The target is acylphosphatase from Lactobacillales.

Target sequence: MRAVTLKATGRVQGVGFRWATKVAADKCGVNGIVRNLMDGSVFIEAEGEDQRVQVFIDVVRQSPTDFGKVKHLEVHEVEPQNYHDFRITN

Starting nanobody, numbered sequentially along the chain: QVQLQESGGGLVQPGGSLRLSCAASGFTGIIYNAGWFRQAPGKEREFVAASIDVVDRTNYADSVKGRFTISTDNAKNTVYLQMNSLNSGDTAVYYCAASGRVDFRDPRESAYEYWGQGTQVTVSS

In silico complex, binder last:
Amino acid sequence: MRAVTLKATGRVQGVGFRWATKVAADKCGVNGIVRNLMDGSVFIEAEGEDQRVQVFIDVVRQSPTDFGKVKHLEVHEVEPQNYHDFRITN
Amino acid sequence: QVQLQESGGGLVQPGGSLRLSCAASGFTGIIYNAGWFRQAPGKEREFVAASIDVVDRTNYADSVKGRFTISTDNAKNTVYLQMNSLNSGDTAVYYCAASGRVDFRDPRESAYEYWGQGTQVTVSS
Repeated sequence: MRAVTLKATGRVQGVGFRWATKVAADKCGVNGIVRNLMDGSVFIEAEGEDQRVQVFIDVVRQSPTDFGKVKHLEVHEVEPQNYHDFRITN
Repeated sequence: QVQLQESGGGLVQPGGSLRLSCAASGFTGIIYNAGWFRQAPGKEREFVAASIDVVDRTNYADSVKGRFTISTDNAKNTVYLQMNSLNSGDTAVYYCAASGRVDFRDPRESAYEYWGQGTQVTVSS
């Protein structure tokens, strides 16, 4: 079990990024949340099997949609929150 | 230990079709990044096709576009290459490749951690 938070900066709001992130999370088999932040970035919590979480991070870093571009991605290891699905919360 | 095993190679007439399969064993997850490469005698191994299932992307070498189709069956941890309209230039050993990481850049051999032993495809002349 691995849990991370991600903060994506770049062209990540208003381009379908959160929806594409949820689709990618569901395909990777990771649980968590994605939401927009007031500063124009996107915040993500993701947890699951170690390899699945790493693949999810790979996808987010390279942007899950062609319409988005991640210029910077902060990744922090955290304790699992025991989510049961992946949701868009804002 | 992840192991890849190709099957489905053989002798085929020009214009014919073959379907290659690549079964992964020892892999506990889903094949996220898969590819096919080929090597003709005396030539360097070259890219044929790649699939990144998590974002529904496929890439093909120009020489095979419209004739070859890569696909995956995640329930069986199997990668396929459907090869149609075969010609003598397609004669080669075909290698399956896979990675537990995802890379959206143009497919290169260095992007793949795991490789099969190859299966011979011969288009008769």

All structures and binding outcomes here are computed predictions, not measurements.

## Step 1: Y32I and P107R

The predicted binding call for Y32I with P107R is a gain. In CDR1, Ile32 packs against target Val55 as tyrosine did, while CDR3 position 107 makes no stable contact before or after. Binder Val102 gains packing against target Val55, Asp58 and Val59, although binder Arg57 loses its salt bridge to target Asp66. Neither change can be credited alone, and both enter the baseline.

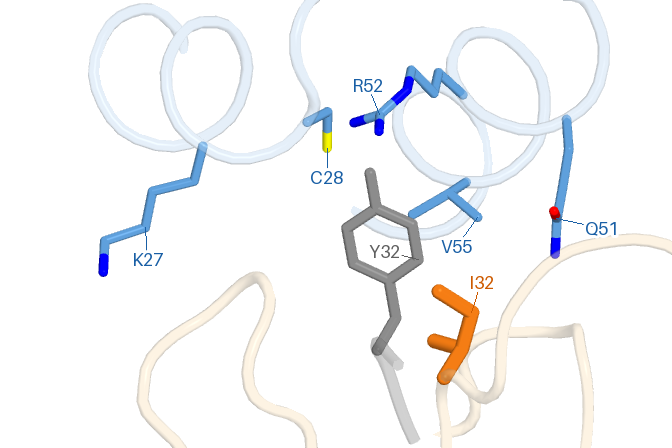
Y32I near target Lys27, Cys28, Gln51, Arg52 and Val55, with the old side chain gray, the new one orange and target residues blue. Throughout, dashed lines are the polar contacts of just the one model drawn; the discussion ignores those that don't recur across predictions.

## Step 2: R101N

Introducing R101N is predicted to lower binding. In CDR3, Arg101 packs against target Gln54 and forms a salt bridge with target Asp58. The shorter, neutral asparagine holds neither contact, suggesting that reach or positive charge matters beside this acidic helix residue. The baseline stays.

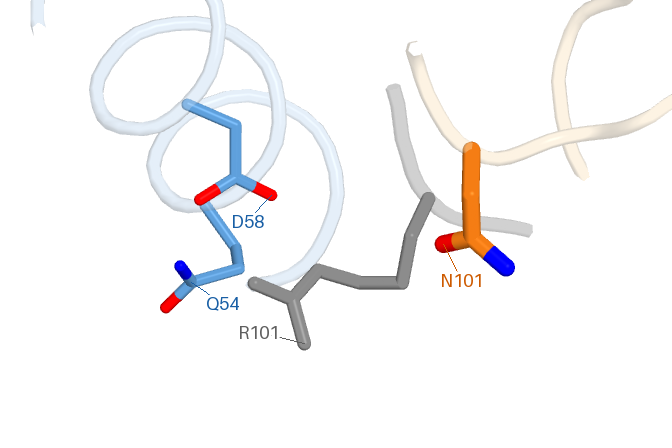
R101N with target Gln54 and Asp58.

## Step 3: G29S and R101Y

The modelled effect of G29S with R101Y on binding is strongly negative. Binder Gly29 only grazes target Gln51, whereas tyrosine at 101 removes the charge that paired with target Asp58. The complex cannot be modelled with confidence, so new contacts cannot be assigned. Neither change is kept.

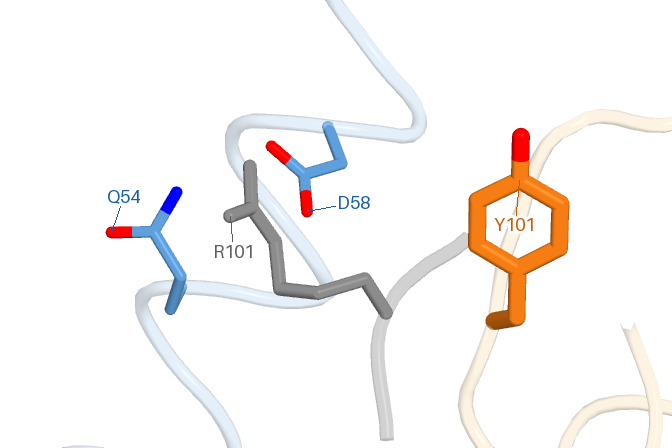
R101Y with target Gln54 and Asp58.

## Step 4: R101N and E113K

The computed call for R101N with E113K is a large loss. No reliable binding arrangement emerges. Because R101N alone costs less, the charge reversal at CDR3 position 113 appears to add harm. Binder Glu113 has no stable target contact, so the contacts do not explain why. Both changes are dropped.

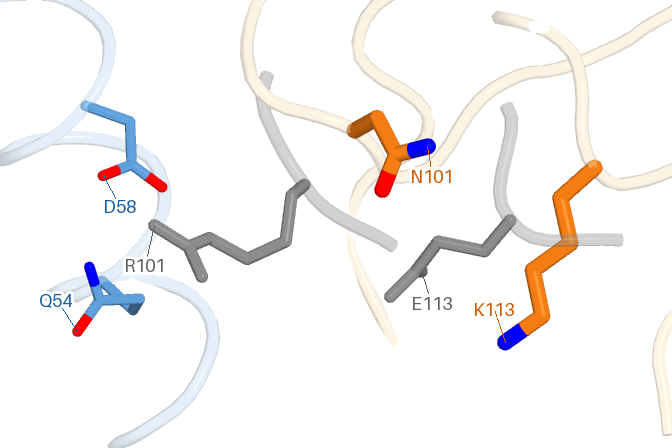
R101N and E113K, with target Gln54 and Asp58.

## Step 5: D56L and R101A

Introducing D56L and R101A is expected to weaken binding. In CDR2, Leu56 trades the aspartate's packing and salt bridge with target Lys27 for packing against target Val23. Binder Ala101 makes no lasting contact, and the backbone hydrogen bonds from binder Ile30 and Gly100 to target Gln51 disappear. Binder Asp53 now pairs with target Lys27, evidently without compensating. The baseline is retained.

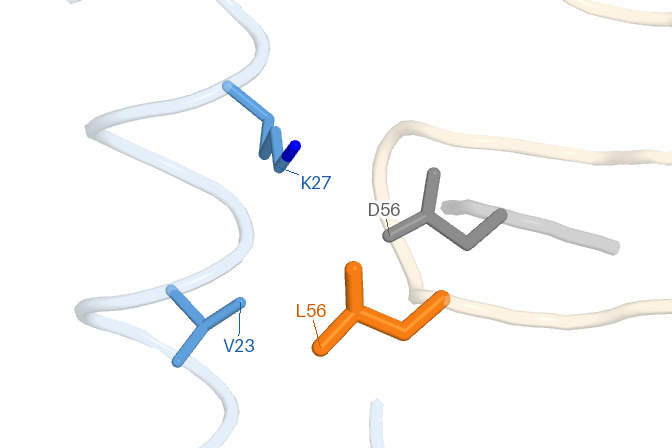
D56L with target Val23 and Lys27.

## Step 6: G29A and D56F

The predicted effect of G29A with D56F is negative. Binder Ala29 packs against target Gln51, and binder Phe56 lies against target Lys27 but cannot pair with its charge. Binder Asp53 takes over that salt bridge, while binder Val54 and Val102 lose their packing against target Val55. The aromatic ring may suit this charged site poorly, though the pair does not isolate it. Neither change is adopted.

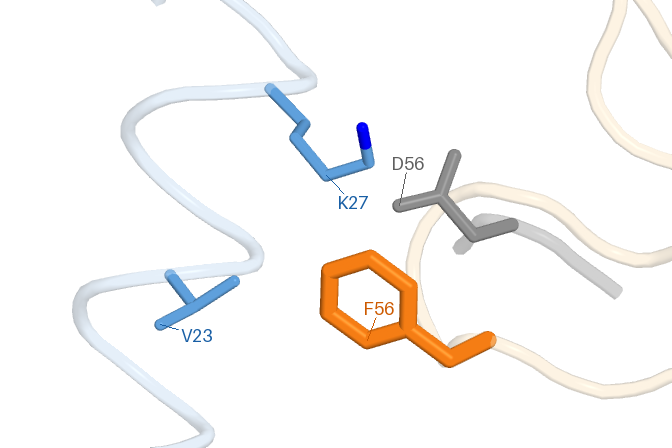
D56F with target Val23 and Lys27.

## Step 7: G100K and R101E

The modelled call for G100K with R101E is a loss. Binder Gly100 makes a backbone hydrogen bond to target Gln51, whereas Lys100 only brushes target Val55. Binder Glu101 has no stable contact, plausibly because target Asp58 repels it. Binder Val102 also loses its backbone hydrogen bond to that aspartate. The baseline stays.

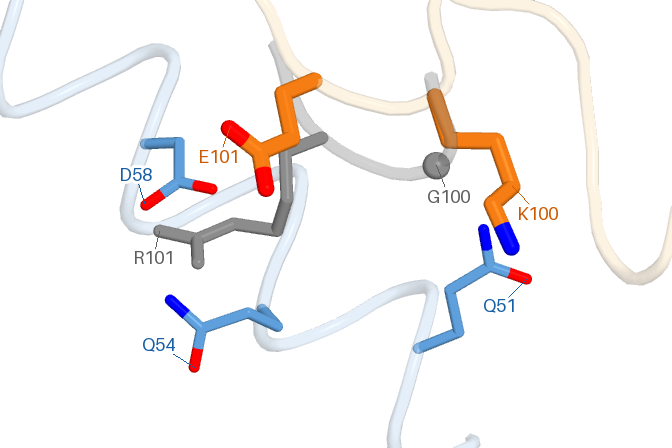
G100K and R101E with target Gln51, Gln54 and Asp58.

## Step 8: I32V and R101K

Introducing I32V and R101K is predicted to leave binding about the same. Binder Val32 still packs against target Val55. Binder Lys101 holds neither of arginine's contacts, and the backbone bond from binder Val102 to target Asp58 is lost. A persistent salt bridge thus seems dispensable here, perhaps because lysine preserves the positive charge. The pair is not carried forward.

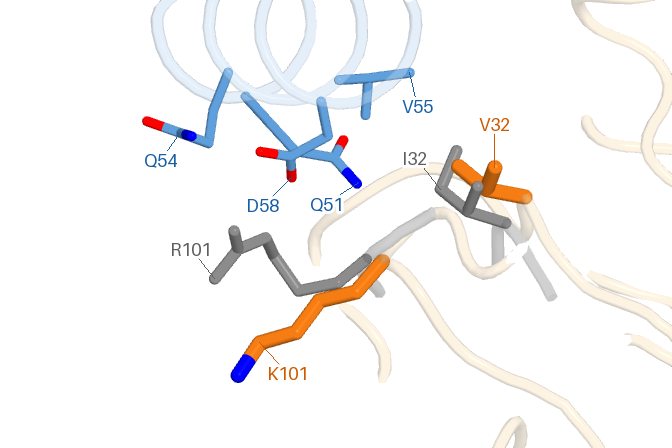
I32V and R101K with target Gln51, Gln54, Val55 and Asp58.

## Step 9: I32Y and D106S

The computed effect of I32Y with D106S on binding is positive. The restored binder Tyr32 packs against target Val55, while CDR3 position 106 has no stable contact as either residue. Binder Arg57 regains its salt bridge to target Asp66, and binder Phe104 packs against target Val59. Binder Val54 and Val102 each lose a packing contact. The two contributions cannot be separated, and both changes join Arg107 in the baseline.

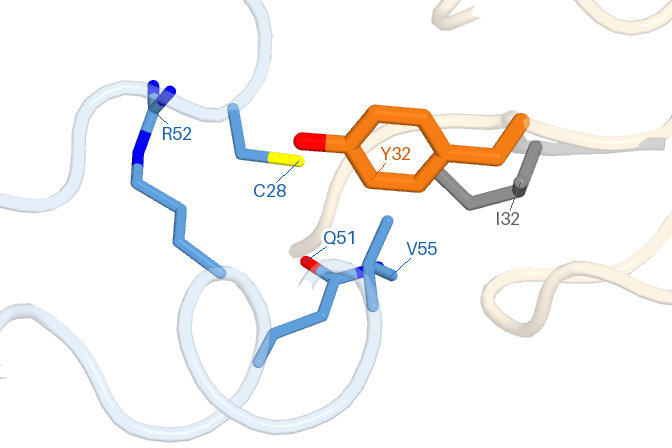
I32Y with target Cys28, Gln51, Arg52 and Val55.

## Step 10: V102I

The predicted call for V102I is a large loss. In CDR3, Val102 packs against target Val55 and Val59 and makes backbone hydrogen bonds to target Asp58 and Gln62. With isoleucine, the binder has no dependable placement. There may be no room for an extra carbon where the loop lies so close to the helix. Valine is retained.

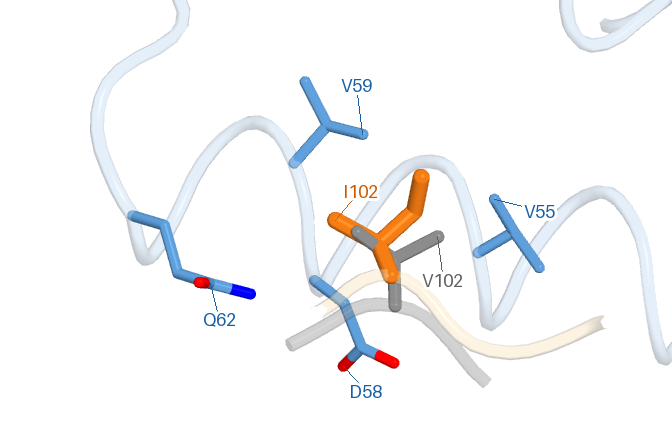
V102I with target Val55, Asp58, Val59 and Gln62.

## Step 11: V102S

Introducing V102S is expected to leave binding essentially intact. Serine gives up valine's packing but keeps both backbone hydrogen bonds. Binder Val54 gains packing against target Ala24 and Val59, while binder Val55 loses its contact with the latter. Together with V102I, this suggests that small size and backbone placement matter more at 102 than hydrophobicity. The baseline keeps valine.

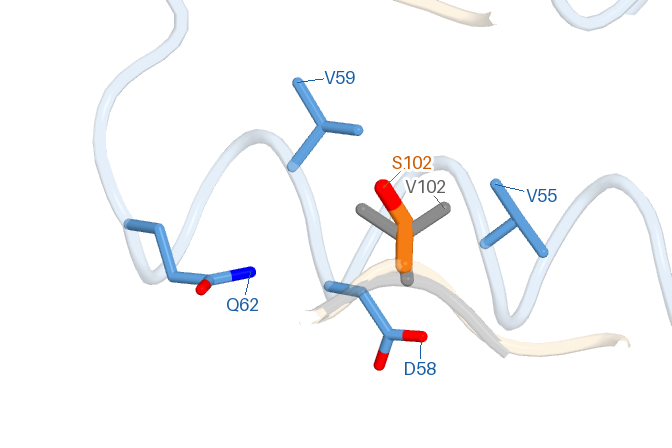
V102S with target Val55, Asp58, Val59 and Gln62.

## Step 12: N33Q

The modelled effect of N33Q is positive. Neither amide at this CDR1 position contacts the target steadily. The neighboring binder Tyr32 gains packing against target Gln51, while binder Val102 loses its packing against target Val55. The benefit is probably indirect, perhaps through the positioning of CDR1. Gln33 enters the baseline.

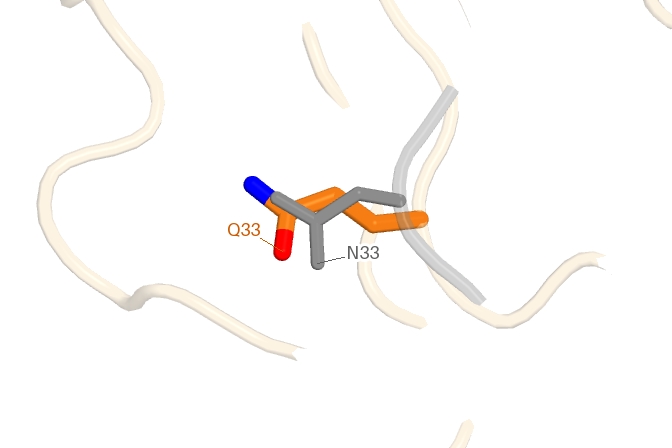
N33Q, with no target residue close enough to be drawn.

## Step 13: Y32R and R57L

The computed call for Y32R with R57L is a large loss. Binder Tyr32 packs against target Gln51 and Val55, but arginine scarcely reaches the valine. In CDR2, Leu57 gives up the salt bridge to target Asp66 and packs against target Lys27 as the binder adopts a different orientation. Losing contacts in both loops may cause this shift. Both changes are discarded.

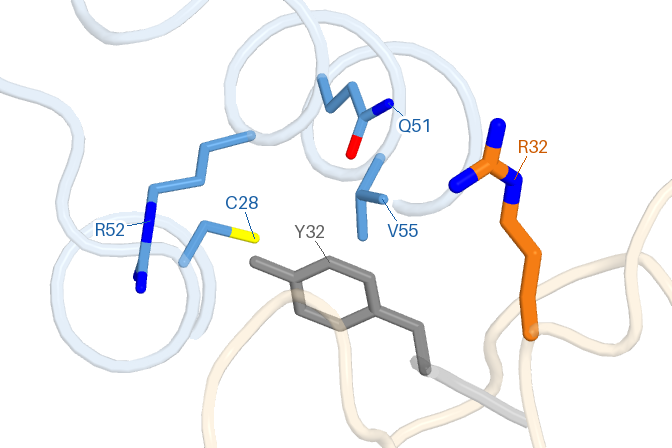
Y32R with target Cys28, Gln51, Arg52 and Val55.

## Step 14: G29A

Introducing G29A is predicted to leave binding roughly unchanged. Like glycine, binder Ala29 makes only marginal contact with target Gln51, so this CDR1 position seems to tolerate a methyl group. That points to D56F as the likelier liability in step 6, although the baseline there was different. Glycine stays.

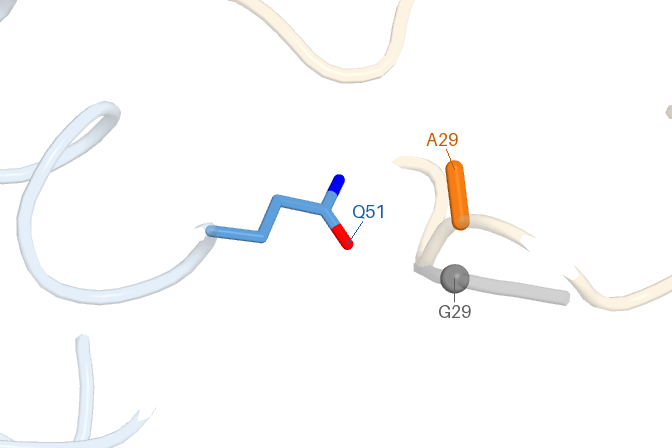
G29A with target Gln51.

## Step 15: Y32Q and R101Y

The expected effect of Y32Q with R101Y on binding is strongly negative. Binder Gln32 keeps the packing against target Val55 but not against Gln51. Binder Tyr101 only skims target Asp58, losing both the salt bridge and the packing against target Gln54. Both designs containing R101Y fare very poorly, although neither tests it alone. The baseline is retained.

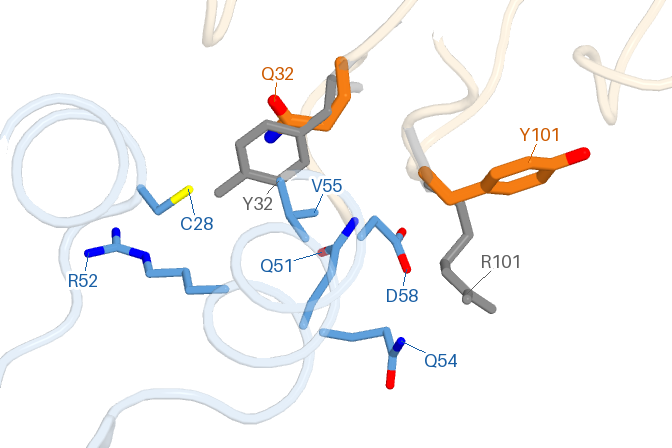
Y32Q and R101Y with target Cys28, Gln51, Arg52, Gln54, Val55 and Asp58.

## Step 16: Y32H and V55L

The predicted call for Y32H with V55L is a loss. Binder His32 packs against target Val55 but no longer against Gln51. In CDR2, binder Val55 packs against target Val59, whereas the longer leucine makes only glancing contact with target Lys27 and Val59. Either loss of packing could be responsible, and binder Val54's new contact with target Val55 does not offset them. Neither change is kept.

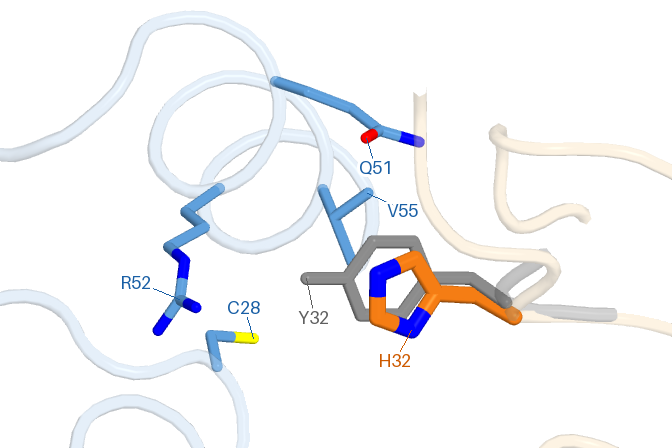
Y32H with target Cys28, Gln51, Arg52 and Val55.

## Step 17: D56S

Introducing D56S is predicted to leave binding about level. Binder Ser56 replaces the salt bridge to target Lys27 with a hydrogen bond. Set against the leucine and phenylalanine variants, this suggests that a small polar partner suffices, with or without a charge. Aspartate stays in the baseline.

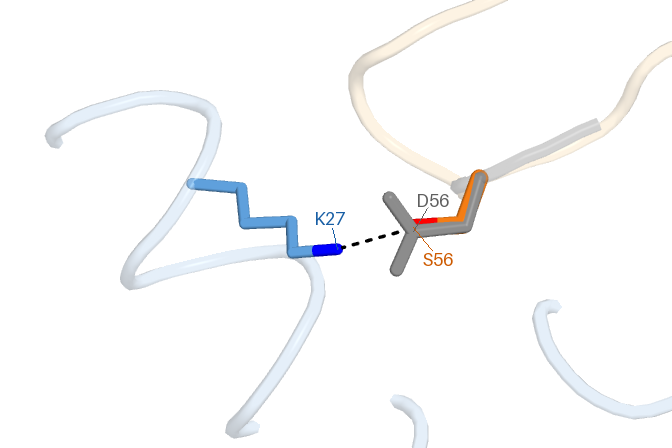
D56S with target Lys27.

## Final design and target preferences

The best design is the baseline from step 12, which differs from the start by N33Q, D106S and P107R. Its predicted binding is far better than the start's, and its interface is modelled with confidence. None of the three changed residues contacts the target steadily, so their influence is presumably indirect.

Final sequence: QVQLQESGGGLVQPGGSLRLSCAASGFTGIIYQAGWFRQAPGKEREFVAASIDVVDRTNYADSVKGRFTISTDNAKNTVYLQMNSLNSGDTAVYYCAASGRVDFRSRRESAYEYWGQGTQVTVSS

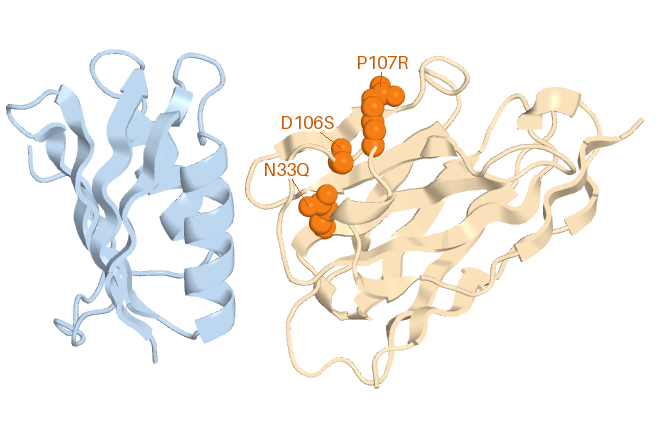
The final complex, with the target pale blue, the binder pale orange and side chains that differ from the start as orange spheres.

The predictions favor a binder that lies closely along the target helix containing Gln51 to Gln62. Binder Ile30 and Gly100 make backbone hydrogen bonds to target Gln51, binder Val102 to target Asp58 and Gln62, and binder Phe104 to target Gln62. Position 102 should stay small, as valine or serine, and position 101 positive, with arginine giving the fullest contact with target Gln54 and Asp58.

Packing comes from binder Tyr32 against target Gln51 and Val55, binder Val54 against target Lys27 and Cys28, and binder Val55 and Phe104 against target Val59. Isoleucine and valine also appear workable at 32. Target Lys27 is best served by aspartate or serine at binder position 56, while binder Arg57 pairs with target Asp66.

The predictions disfavor extra bulk at binder position 102 and loss of the positive charge at 101. On the weaker evidence of paired changes, they also disfavor large hydrophobic residues at 56, arginine, glutamine or histidine at 32, leucine at 55 or 57, and lysine at 100 or 113.